# Minibinder variants against a CheW-like domain

The target was a CheW-like domain-containing protein from Bacteroidota.

Target sequence: MKSDNQILRERAVKNALKIDSKITVQEDSLSFLEFTLLSQKFAIDSSFATEVHFLKEITPIPGAPHFVSGVVFHRGKIVSVINLRSLFKMRERGLTDLNKFIILSYKEIYFGIIADSIIGITQKSTSAITPPPSTVDLKVSTFISGIFPDGVVLLDAKKLITSPEIIIK

Starting binder: MTEEERVRKIAESLEKKYKEHMGPDFFVKILPPDKNGNQRLAFMERIGDGKEKLLLIIIILKEN

The predicted pose of the binder on its target:
Amino acid sequence: MKSDNQILRERAVKNALKIDSKITVQEDSLSFLEFTLLSQKFAIDSSFATEVHFLKEITPIPGAPHFVSGVVFHRGKIVSVINLRSLFKMRERGLTDLNKFIILSYKEIYFGIIADSIIGITQKSTSAITPPPSTVDLKVSTFISGIFPDGVVLLDAKKLITSPEIIIK
Amino acid sequence: MTEEERVRKIAESLEKKYKEHMGPDFFVKILPPDKNGNQRLAFMERIGDGKEKLLLIIIILKEN
């Protein structure tokens, strides 16, 4: 009994001192960058997102897949840009100066995605996500890790970055 | 025009455009096709002593 009470008190003190860094206490509570594509909310593990910018001028690449908008030059790097609305076969809508450019990275690979708006950084639990039950296209569902109870669609950033259609190496 | 000629023209156009941003050490290399017949372009940078750095690979879909 004493050891259990001591453990609980020690956790309470550590929680008060390290609230923002106490991910291991809630091992499935992670930080996500939430954004929109049209009216649908999406999330991506924020550890993959390095920068958010206003949409830059994109250099088209003739012959690339239709969801590859092109490339941009950013901070001395050439970064490919993926239009997720096109990849997910969502309703077509033009790009405006209100669109945001999210730079993702994994193992020194950088690529960008275009968002219609940025909601922000949120903390969410992955313990209650469910498979995408109404995903129209099985190829698209490959890039979806699951759906949160509030309807936000969690993308698989690693699969996006390492997809054969955008193989960096 | 053959598929090889088409992809070569794309690579040349991209190389010219990106040399304006990256400088004279930038070039585009055409890689062998993947198993689906799509060619790949490698964006490269010369870093001296005959060494090359890979910057990015882009798939070019077969025009079929």
């Amino acid at each position: 009994m004493k050891s259990d009470n001591q453990i609980l008190r020690e956790r309470a003190v550590k929680n008060a001192l390290k609230i923002d860094s106490k991910i291991t206490v809630q091992e499935d509570s992670l930080s996500f960058l939430e954004f929109t594509l049209l009216s649908q909310k999406f999330a991506i593990d924020s550890s993959f997102a390095t920068e958010v910018h206003f949409l830059k001028e994109i250099t088209p690449i003739p012959g690339a897949p239709h969801f590859v908008s092109g490339v941009v030059f950013h901070r001395g790097k050439i970064v490919s840009v993926i239009n997720l609305r096109s990849l997910f076969k969502m309703r077509e809508r033009g790009l405006t100066d209100l669109n945001k450019f999210i730079i993702l990275s994994y193992k020194e690979i950088y690529f960008g995605i275009i968002a219609d708006s940025i909601i922000g950084i949120t903390q969410k639990s992955t313990s209650a996500i469910t498979p995408p039950p109404s995903t129209v296209d099985l190829k698209v569902s490959t890039f979806i890790s699951g759906i949160f109870p509030d309807g936000v669609v969690l993308l698989d950033a690693k699969k996006l970055i390492t997809s054969p259609e955008i193989i960096i190496k | 025009m053959t598929e090889e000629e088409r992809v070569r023209k794309i690579a040349e156009s991209l190389e010219k455009k990106y040399k304006e941003h990256m400088g004279p050490d930038f070039f585009v290399k055409i890689l062998p096709p993947d198993k689906n017949g799509n060619q790949r372009l490698a964006f490269m940078e010369r870093i001296g002593d005959g060494k090359e750095k890979l910057l990015l690979i882009i798939i070019i879909l077969k025009e079929n």

Every structure and binding effect described here came from computational prediction, not from measurement.

## The binder's helix and third strand

Variant 1 made the swaps Ile59→Phe/Ile60→Thr in the binder's third strand and the following loop. The starting design had no reliable placement on the target, so neither isoleucine had known partners. Predicted binding was reduced. The variant also lacked a dependable pose, leaving no contacts to explain the drop.

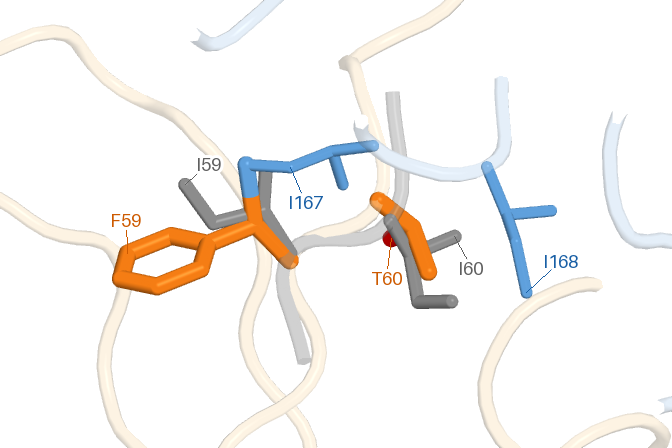
Ile59→Phe/Ile60→Thr near target Ile167 and Ile168, with the old binder overlaid on the new pose (old side chains gray, new ones orange, target residues blue). In every panel, a dashed line is a polar contact in that particular model; the description keeps to bonds found in a majority of the models.

Variant 2, again from the undocked starting design, combined Lys17→Asp in the helix with Leu56→Ala in the third strand. It was inferior by the score. Its placement remained too uncertain to suggest a cause.

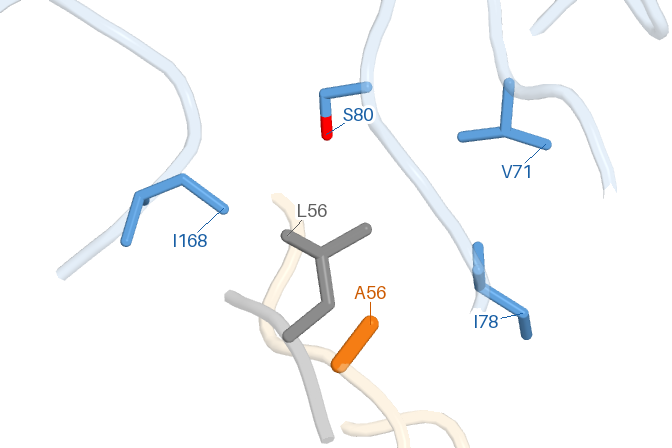
Leu56→Ala with target Val71, Ile78, Ser80 and Ile168.

Tyr18→Trp/Leu55→Phe, variant 3, enlarged a helix residue and a third-strand residue, neither with established contacts. Predicted affinity rose, and this variant became the parent. A defined pose emerged, with Trp18 against target Phe73 and Ile78, and Phe55 also against Ile78. Together the rings probably gave the binder a hold on this nonpolar patch.

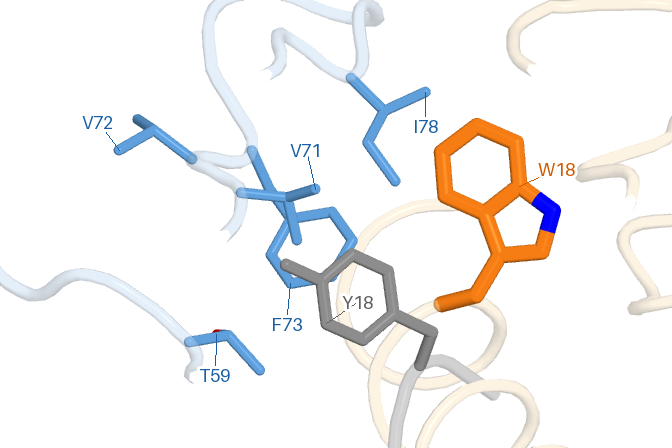
Tyr18→Trp with target Thr59, Val71, Phe73 and Ile78.

Variant 4, Ile57→Val/Ile59→Pro, replaced two third-strand residues that both lay against target Ile168. It proved superior by the score, and both swaps were carried forward. Val57 kept the Ile168 contact, while Pro59 met target Pro65. A compact, rigid residue may suit the end of this strand, although the proline was never tested alone.

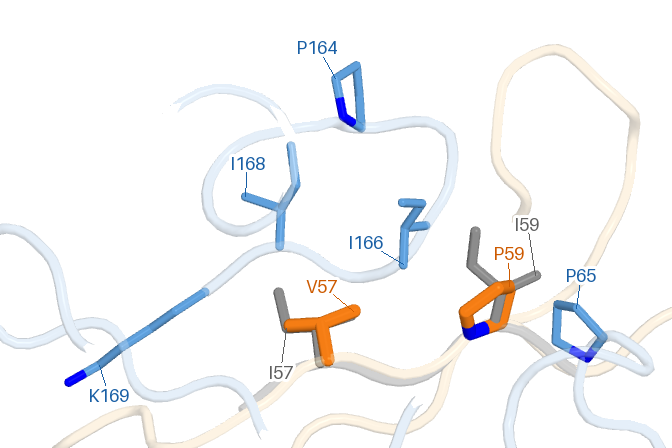
Ile57→Val/Ile59→Pro with target Pro65, Ile166 and Ile168.

## The sheet and the terminal loop

Variant 5 carried Arg6→His/Ile58→Tyr. Helix residue Arg6 had grazed target Gly63, and third-strand Ile58 had packed against target Ile61 and Ile167. Predicted affinity fell sharply. His6 had no consistent partner, whereas Tyr58 kept the old contacts, added target Val68 and Val71, and hydrogen-bonded to Ser80. These additions do not explain the loss, though the ring may have been too bulky for the site.

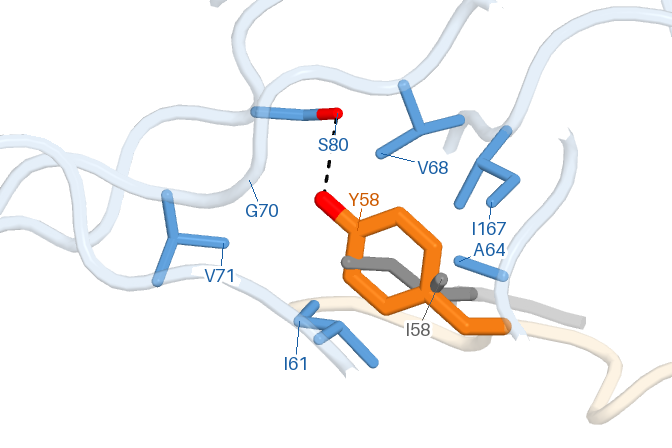
Ile58→Tyr with target Ile61, Val68, Val71, Ser80 and Ile167.

Variant 6 was Phe43→Lys/Leu61→Met. Phe43, on the second strand, had touched target Ile78. The binder's loop residue Leu61 had rested on target Ala64 and Pro65, with a hydrogen bond between its backbone and that of Gly63. Predicted binding was greatly reduced, and the binder no longer docked reliably. Placing a charge against nonpolar Ile78 was a plausible cause, though the methionine may have contributed.

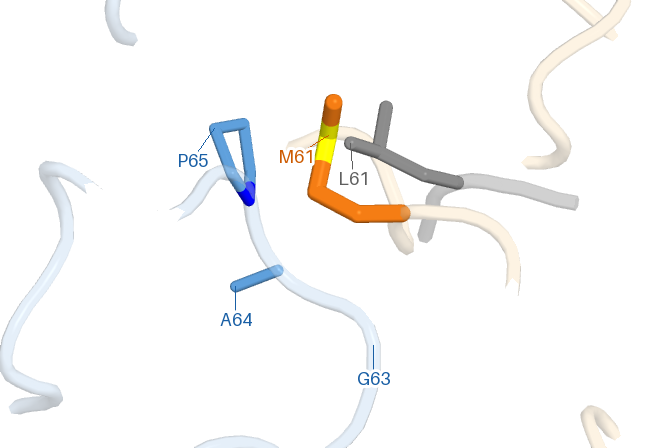
Leu61→Met overlaid on the parent's pose, with target Gly63, Ala64 and Pro65.

In variant 7, Phe43→Arg/Leu54→Ile, the same phenylalanine was replaced along with a third-strand leucine that touched target Lys169. The result was far inferior by the score. The pose again became uncertain, consistent with a cationic side chain being unsuited to the surface around Ile78.

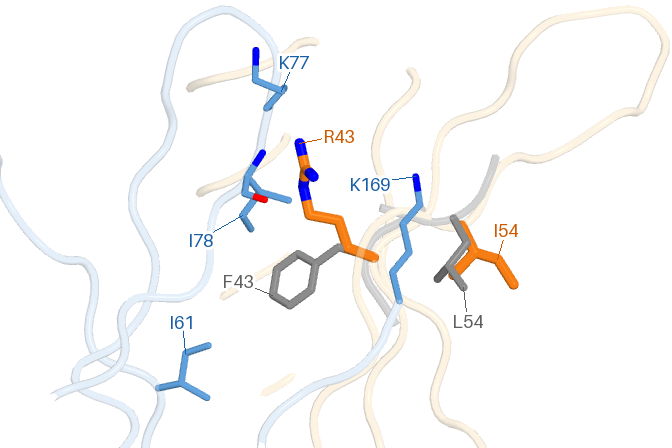
Phe43→Arg/Leu54→Ile overlaid on the parent's pose, with target Ile61, Ile78 and Lys169.

## The helix face and neighboring strands

Variant 8 introduced Trp18→Ala/Phe26→Tyr. Trp18 had covered target Phe73 and Ile78, while first-strand Phe26 had made no lasting contact. Predicted affinity rose substantially, making this the new parent. Ala18 still touched Phe73, and Tyr26 packed on target Gly76 and Ile78 while hydrogen-bonding to the Gly76 backbone. Binder Lys17 also reached target Thr59, and binder Met22 reached Phe73 and Lys77. Removing the large ring may have let the helix settle as the new hydroxyl anchored the strand, but the two effects were not separated.

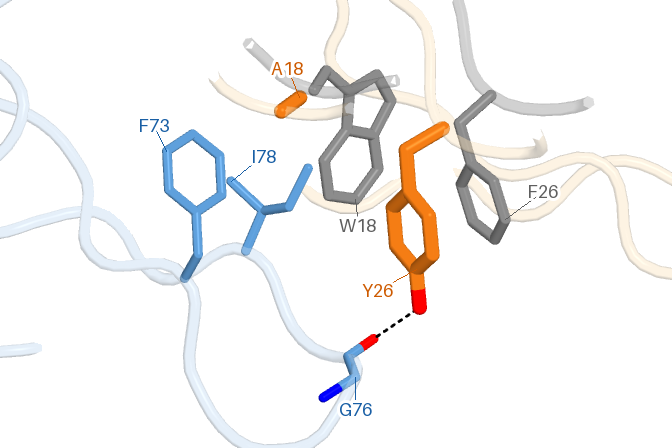
Trp18→Ala/Phe26→Tyr with target Phe73, Gly76 and Ile78.

Phe55→Glu/Ile60→Leu, variant 9, altered residues that lay on target Lys77 and Ile78, and on Gly63, respectively. Predicted binding was reduced. Leu60 stayed on Gly63, but Glu55 retained only Ile78. Binder Lys53 came near the like charge of Lys77, and packing on target Gly76 and Ala64 was lost elsewhere. Glutamate probably covered the nonpolar part of Lys77 less well than the ring had.

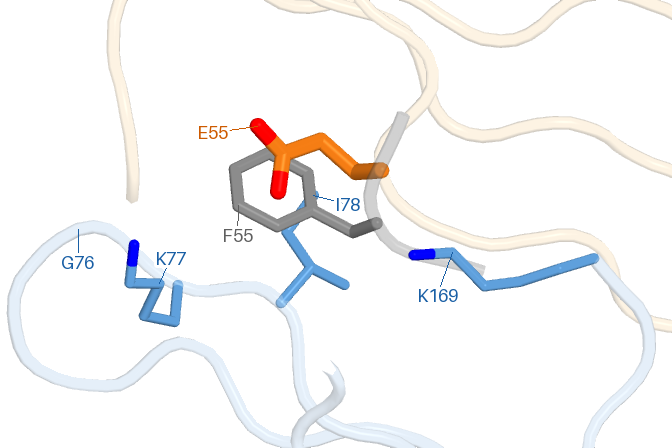
Phe55→Glu with target Gly76, Lys77, Ile78 and Lys169.

Variant 10, Ile10→Leu/Phe55→Trp, changed the helix residue touching target Pro62 and enlarged the ring on Lys77 and Ile78. Predicted binding was essentially unchanged, so the parent was kept. Leu10 held Pro62, and Trp55 extended to target Gly76 and Tyr110, while binder Lys17 lost Thr59 and Phe73. Either aromatic seemed acceptable at position 55, with gains and losses perhaps canceling.

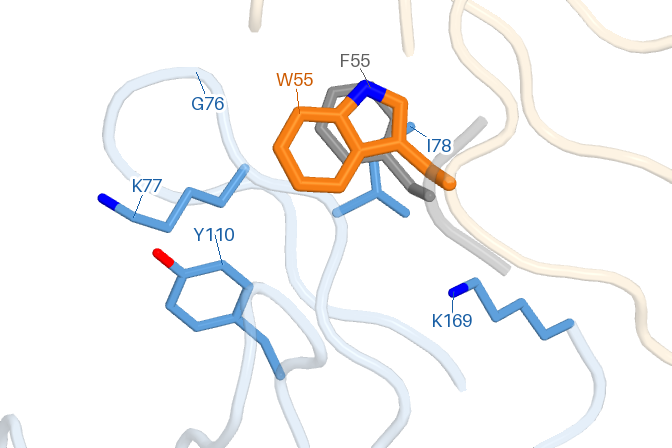
Phe55→Trp with target Gly76, Lys77, Ile78 and Tyr110.

Variant 11 applied Pro59→Lys/Leu61→His. Both old residues had touched target Pro65, and Leu61 had also engaged Ala64 and the Gly63 backbone. Predicted affinity fell steeply. Lys59 shifted to target Ile168, while His61 kept the backbone bond and Pro65 but lost Ala64. The more polar pair likely matched this nonpolar target loop poorly.

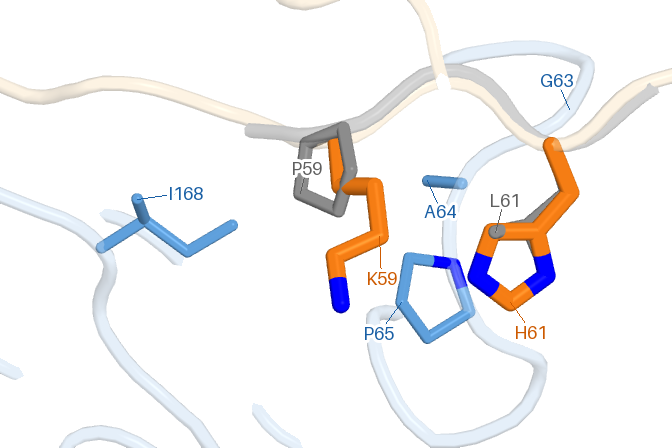
Pro59→Lys/Leu61→His with target Gly63, Ala64, Pro65 and Ile168.

In variant 12, Lys17→Arg/Ile58→Val, the lysine had lain across target Thr59 and Phe73, and the isoleucine against target Ile61 and Ala64. By the score it was level with the parent, which was retained. Both new residues kept these contacts, and Arg17 added a salt bridge to target Glu57. Such a bridge may contribute little if exposed to water.

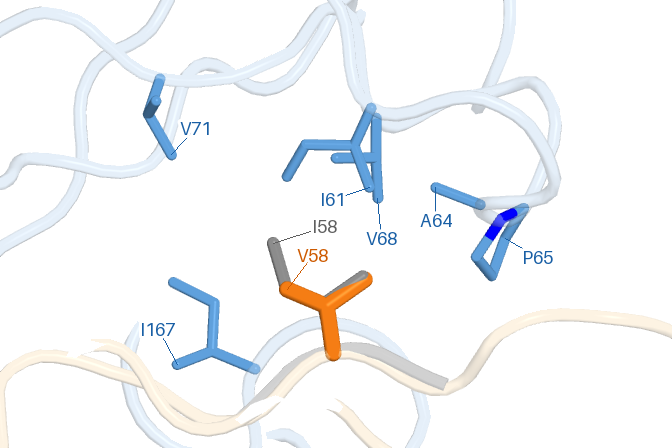
Ile58→Val with target Ile61, Ala64, Val68 and Val71.

Variant 13 paired Met22→Phe/Leu56→Pro. Helix residue Met22 had contacted target Phe73, Gly76 and Lys77, and Leu56 had contacted Ile78 and Ser80. Predicted affinity hardly moved, and the swaps were not adopted. Phe22 additionally reached target His74 and Ile78, and Pro56 preserved the leucine's contacts, but binder Tyr26 stopped packing on Gly76. The added ring may simply have traded one contact for another.

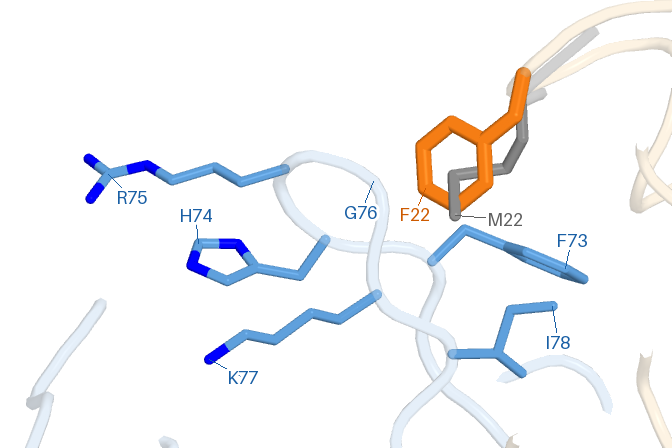
Met22→Phe with target Phe73, His74, Gly76, Lys77 and Ile78.

Met22→Gln/Ile58→Lys, variant 14, put polar side chains at the binder sites facing target Phe73, Gly76 and Lys77, and target Ile61 and Ala64. It was inferior by the score. Gln22 hydrogen-bonded to the Gly76 and Lys77 backbones. Lys58 bonded to the Ile166 backbone and packed on target Ile61 and Val68. The new bonds probably failed to repay the cost of removing polar groups from water.

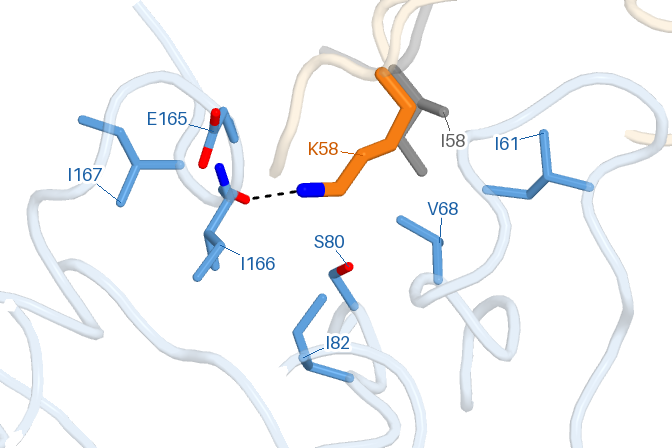
Ile58→Lys with target Ile61, Val68 and Ile166.

## The center and margins of the sheet

Variant 15 was Phe43→Asp/Lys53→Trp. In this parent Phe43 spanned target Ile61, Val71 and Ile78, whereas third-strand Lys53 had no regular partner. Predicted binding was severely reduced, and no reliable pose remained. Every charged replacement of Phe43 had now abolished the pose, suggesting a need for nonpolar character there, although each came with a second swap.

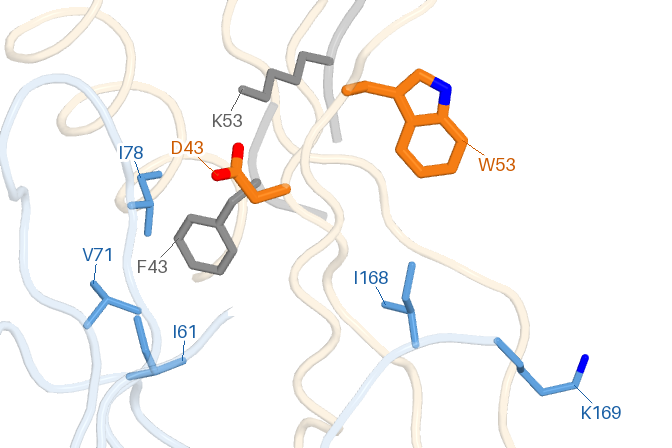
Phe43→Asp/Lys53→Trp with target Ile61, Val71, Ile78 and Lys169.

Variant 16, Leu14→Ala/Leu54→Pro, replaced a helix residue packed on target Ile61 and a strand residue joined to Lys169 by a backbone hydrogen bond. Predicted affinity fell markedly. Ala14 only brushed Ile61, Pro54 lost steady contact, and binder Tyr26 let go of Gly76 and Ile78. Alanine was probably too short, and the loss of the bond at the strand's edge may have compounded the effect.

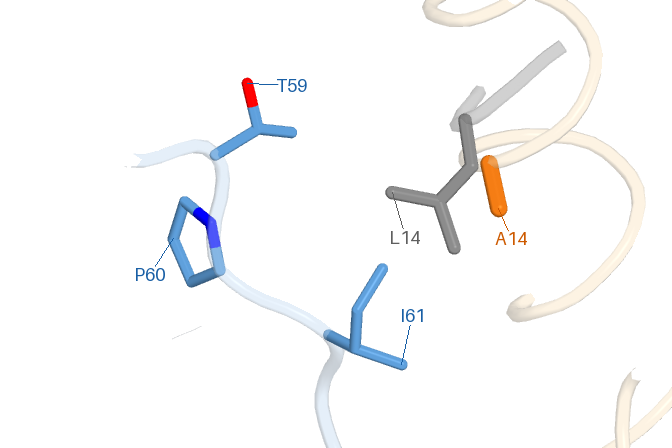
Leu14→Ala with target Thr59, Pro60 and Ile61.

Variant 17 carried Phe55→Ala/Leu61→Pro, removing the ring on target Lys77 and Ile78 and the leucine on the Gly63–Pro65 loop. It was much inferior by the score. Ala55 made only glancing contacts with Ile78 and Lys169. Pro61 still touched Ala64 and Pro65 but lost the Gly63 bond, consistent with proline's lack of a backbone NH. Binder Tyr26 also lost its bond to Gly76, so several anchors appeared to weaken together.

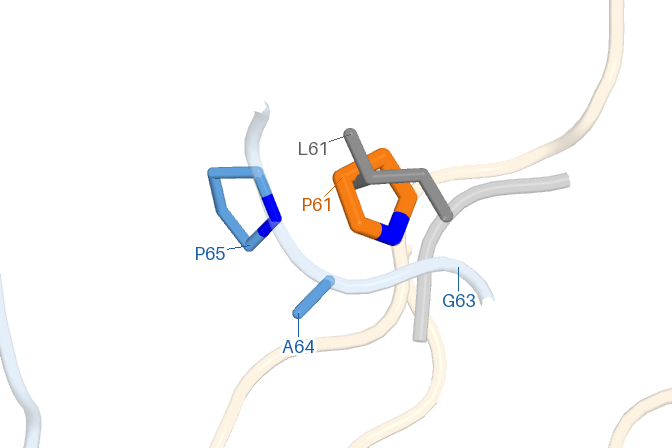
Leu61→Pro with target Gly63, Ala64 and Pro65.

Leu54→Phe/Leu56→Tyr, variant 18, placed rings where leucines had bonded to target Lys169 and packed on Ile78 and Ser80. Predicted binding was reduced. Phe54 had no stable partner, and Tyr56 kept Ser80 but exchanged Ile78 for Val71. The bulkier pair may have displaced the strand enough to break the Lys169 bond.

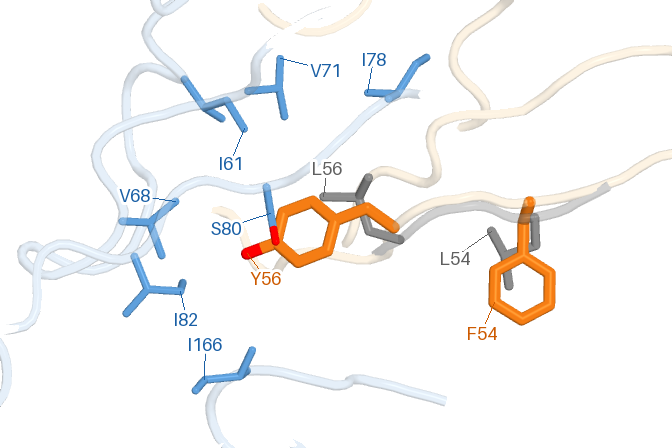
Leu54→Phe/Leu56→Tyr with target Val71, Ile78 and Ser80.

## The resulting interface

Variant 8 was the best design overall, with a confidently modelled interface and predicted binding far above that of the start. Its net swaps were Tyr18→Ala/Phe26→Tyr/Leu55→Phe/Ile57→Val/Ile59→Pro.

Final binder: MTEEERVRKIAESLEKKAKEHMGPDYFVKILPPDKNGNQRLAFMERIGDGKEKLFLVIPILKEN

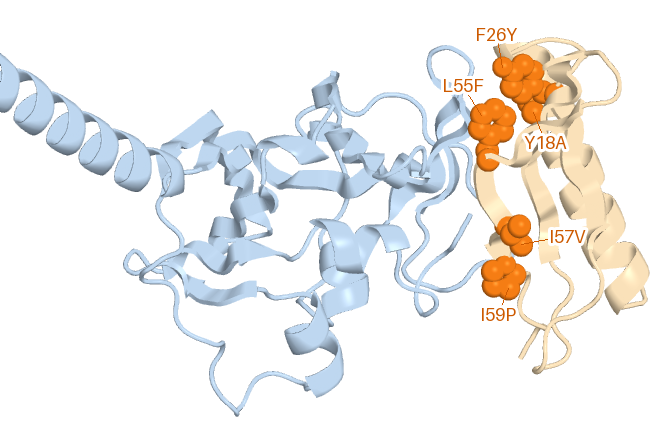
The final complex, with the target pale blue, the binder pale orange and side chains that differ from the start as orange spheres.

All swaps were paired, so preferences at single positions remain inferences. The predictions favored nonpolar coverage of target Ile61, Val71, Phe73 and Ile78, supplied by binder Phe43, Leu14, an aromatic at 55, and isoleucine or valine at 58. Against Phe73 they favored a small residue at 18 beside methionine or phenylalanine at 22. At the margins they favored Tyr26 bonded to the target's Gly76 backbone, Leu54 bonded to Lys169, and Pro59 and Leu61 on the Gly63–Pro65 loop.

They disfavored charges at binder positions 43, 55, 58 and 59, alanine at 14 or 55, tyrosine at 56 or 58, and every tested replacement of Leu54 or Leu61. Extra contacts or polar bonds did not by themselves guarantee better predicted binding.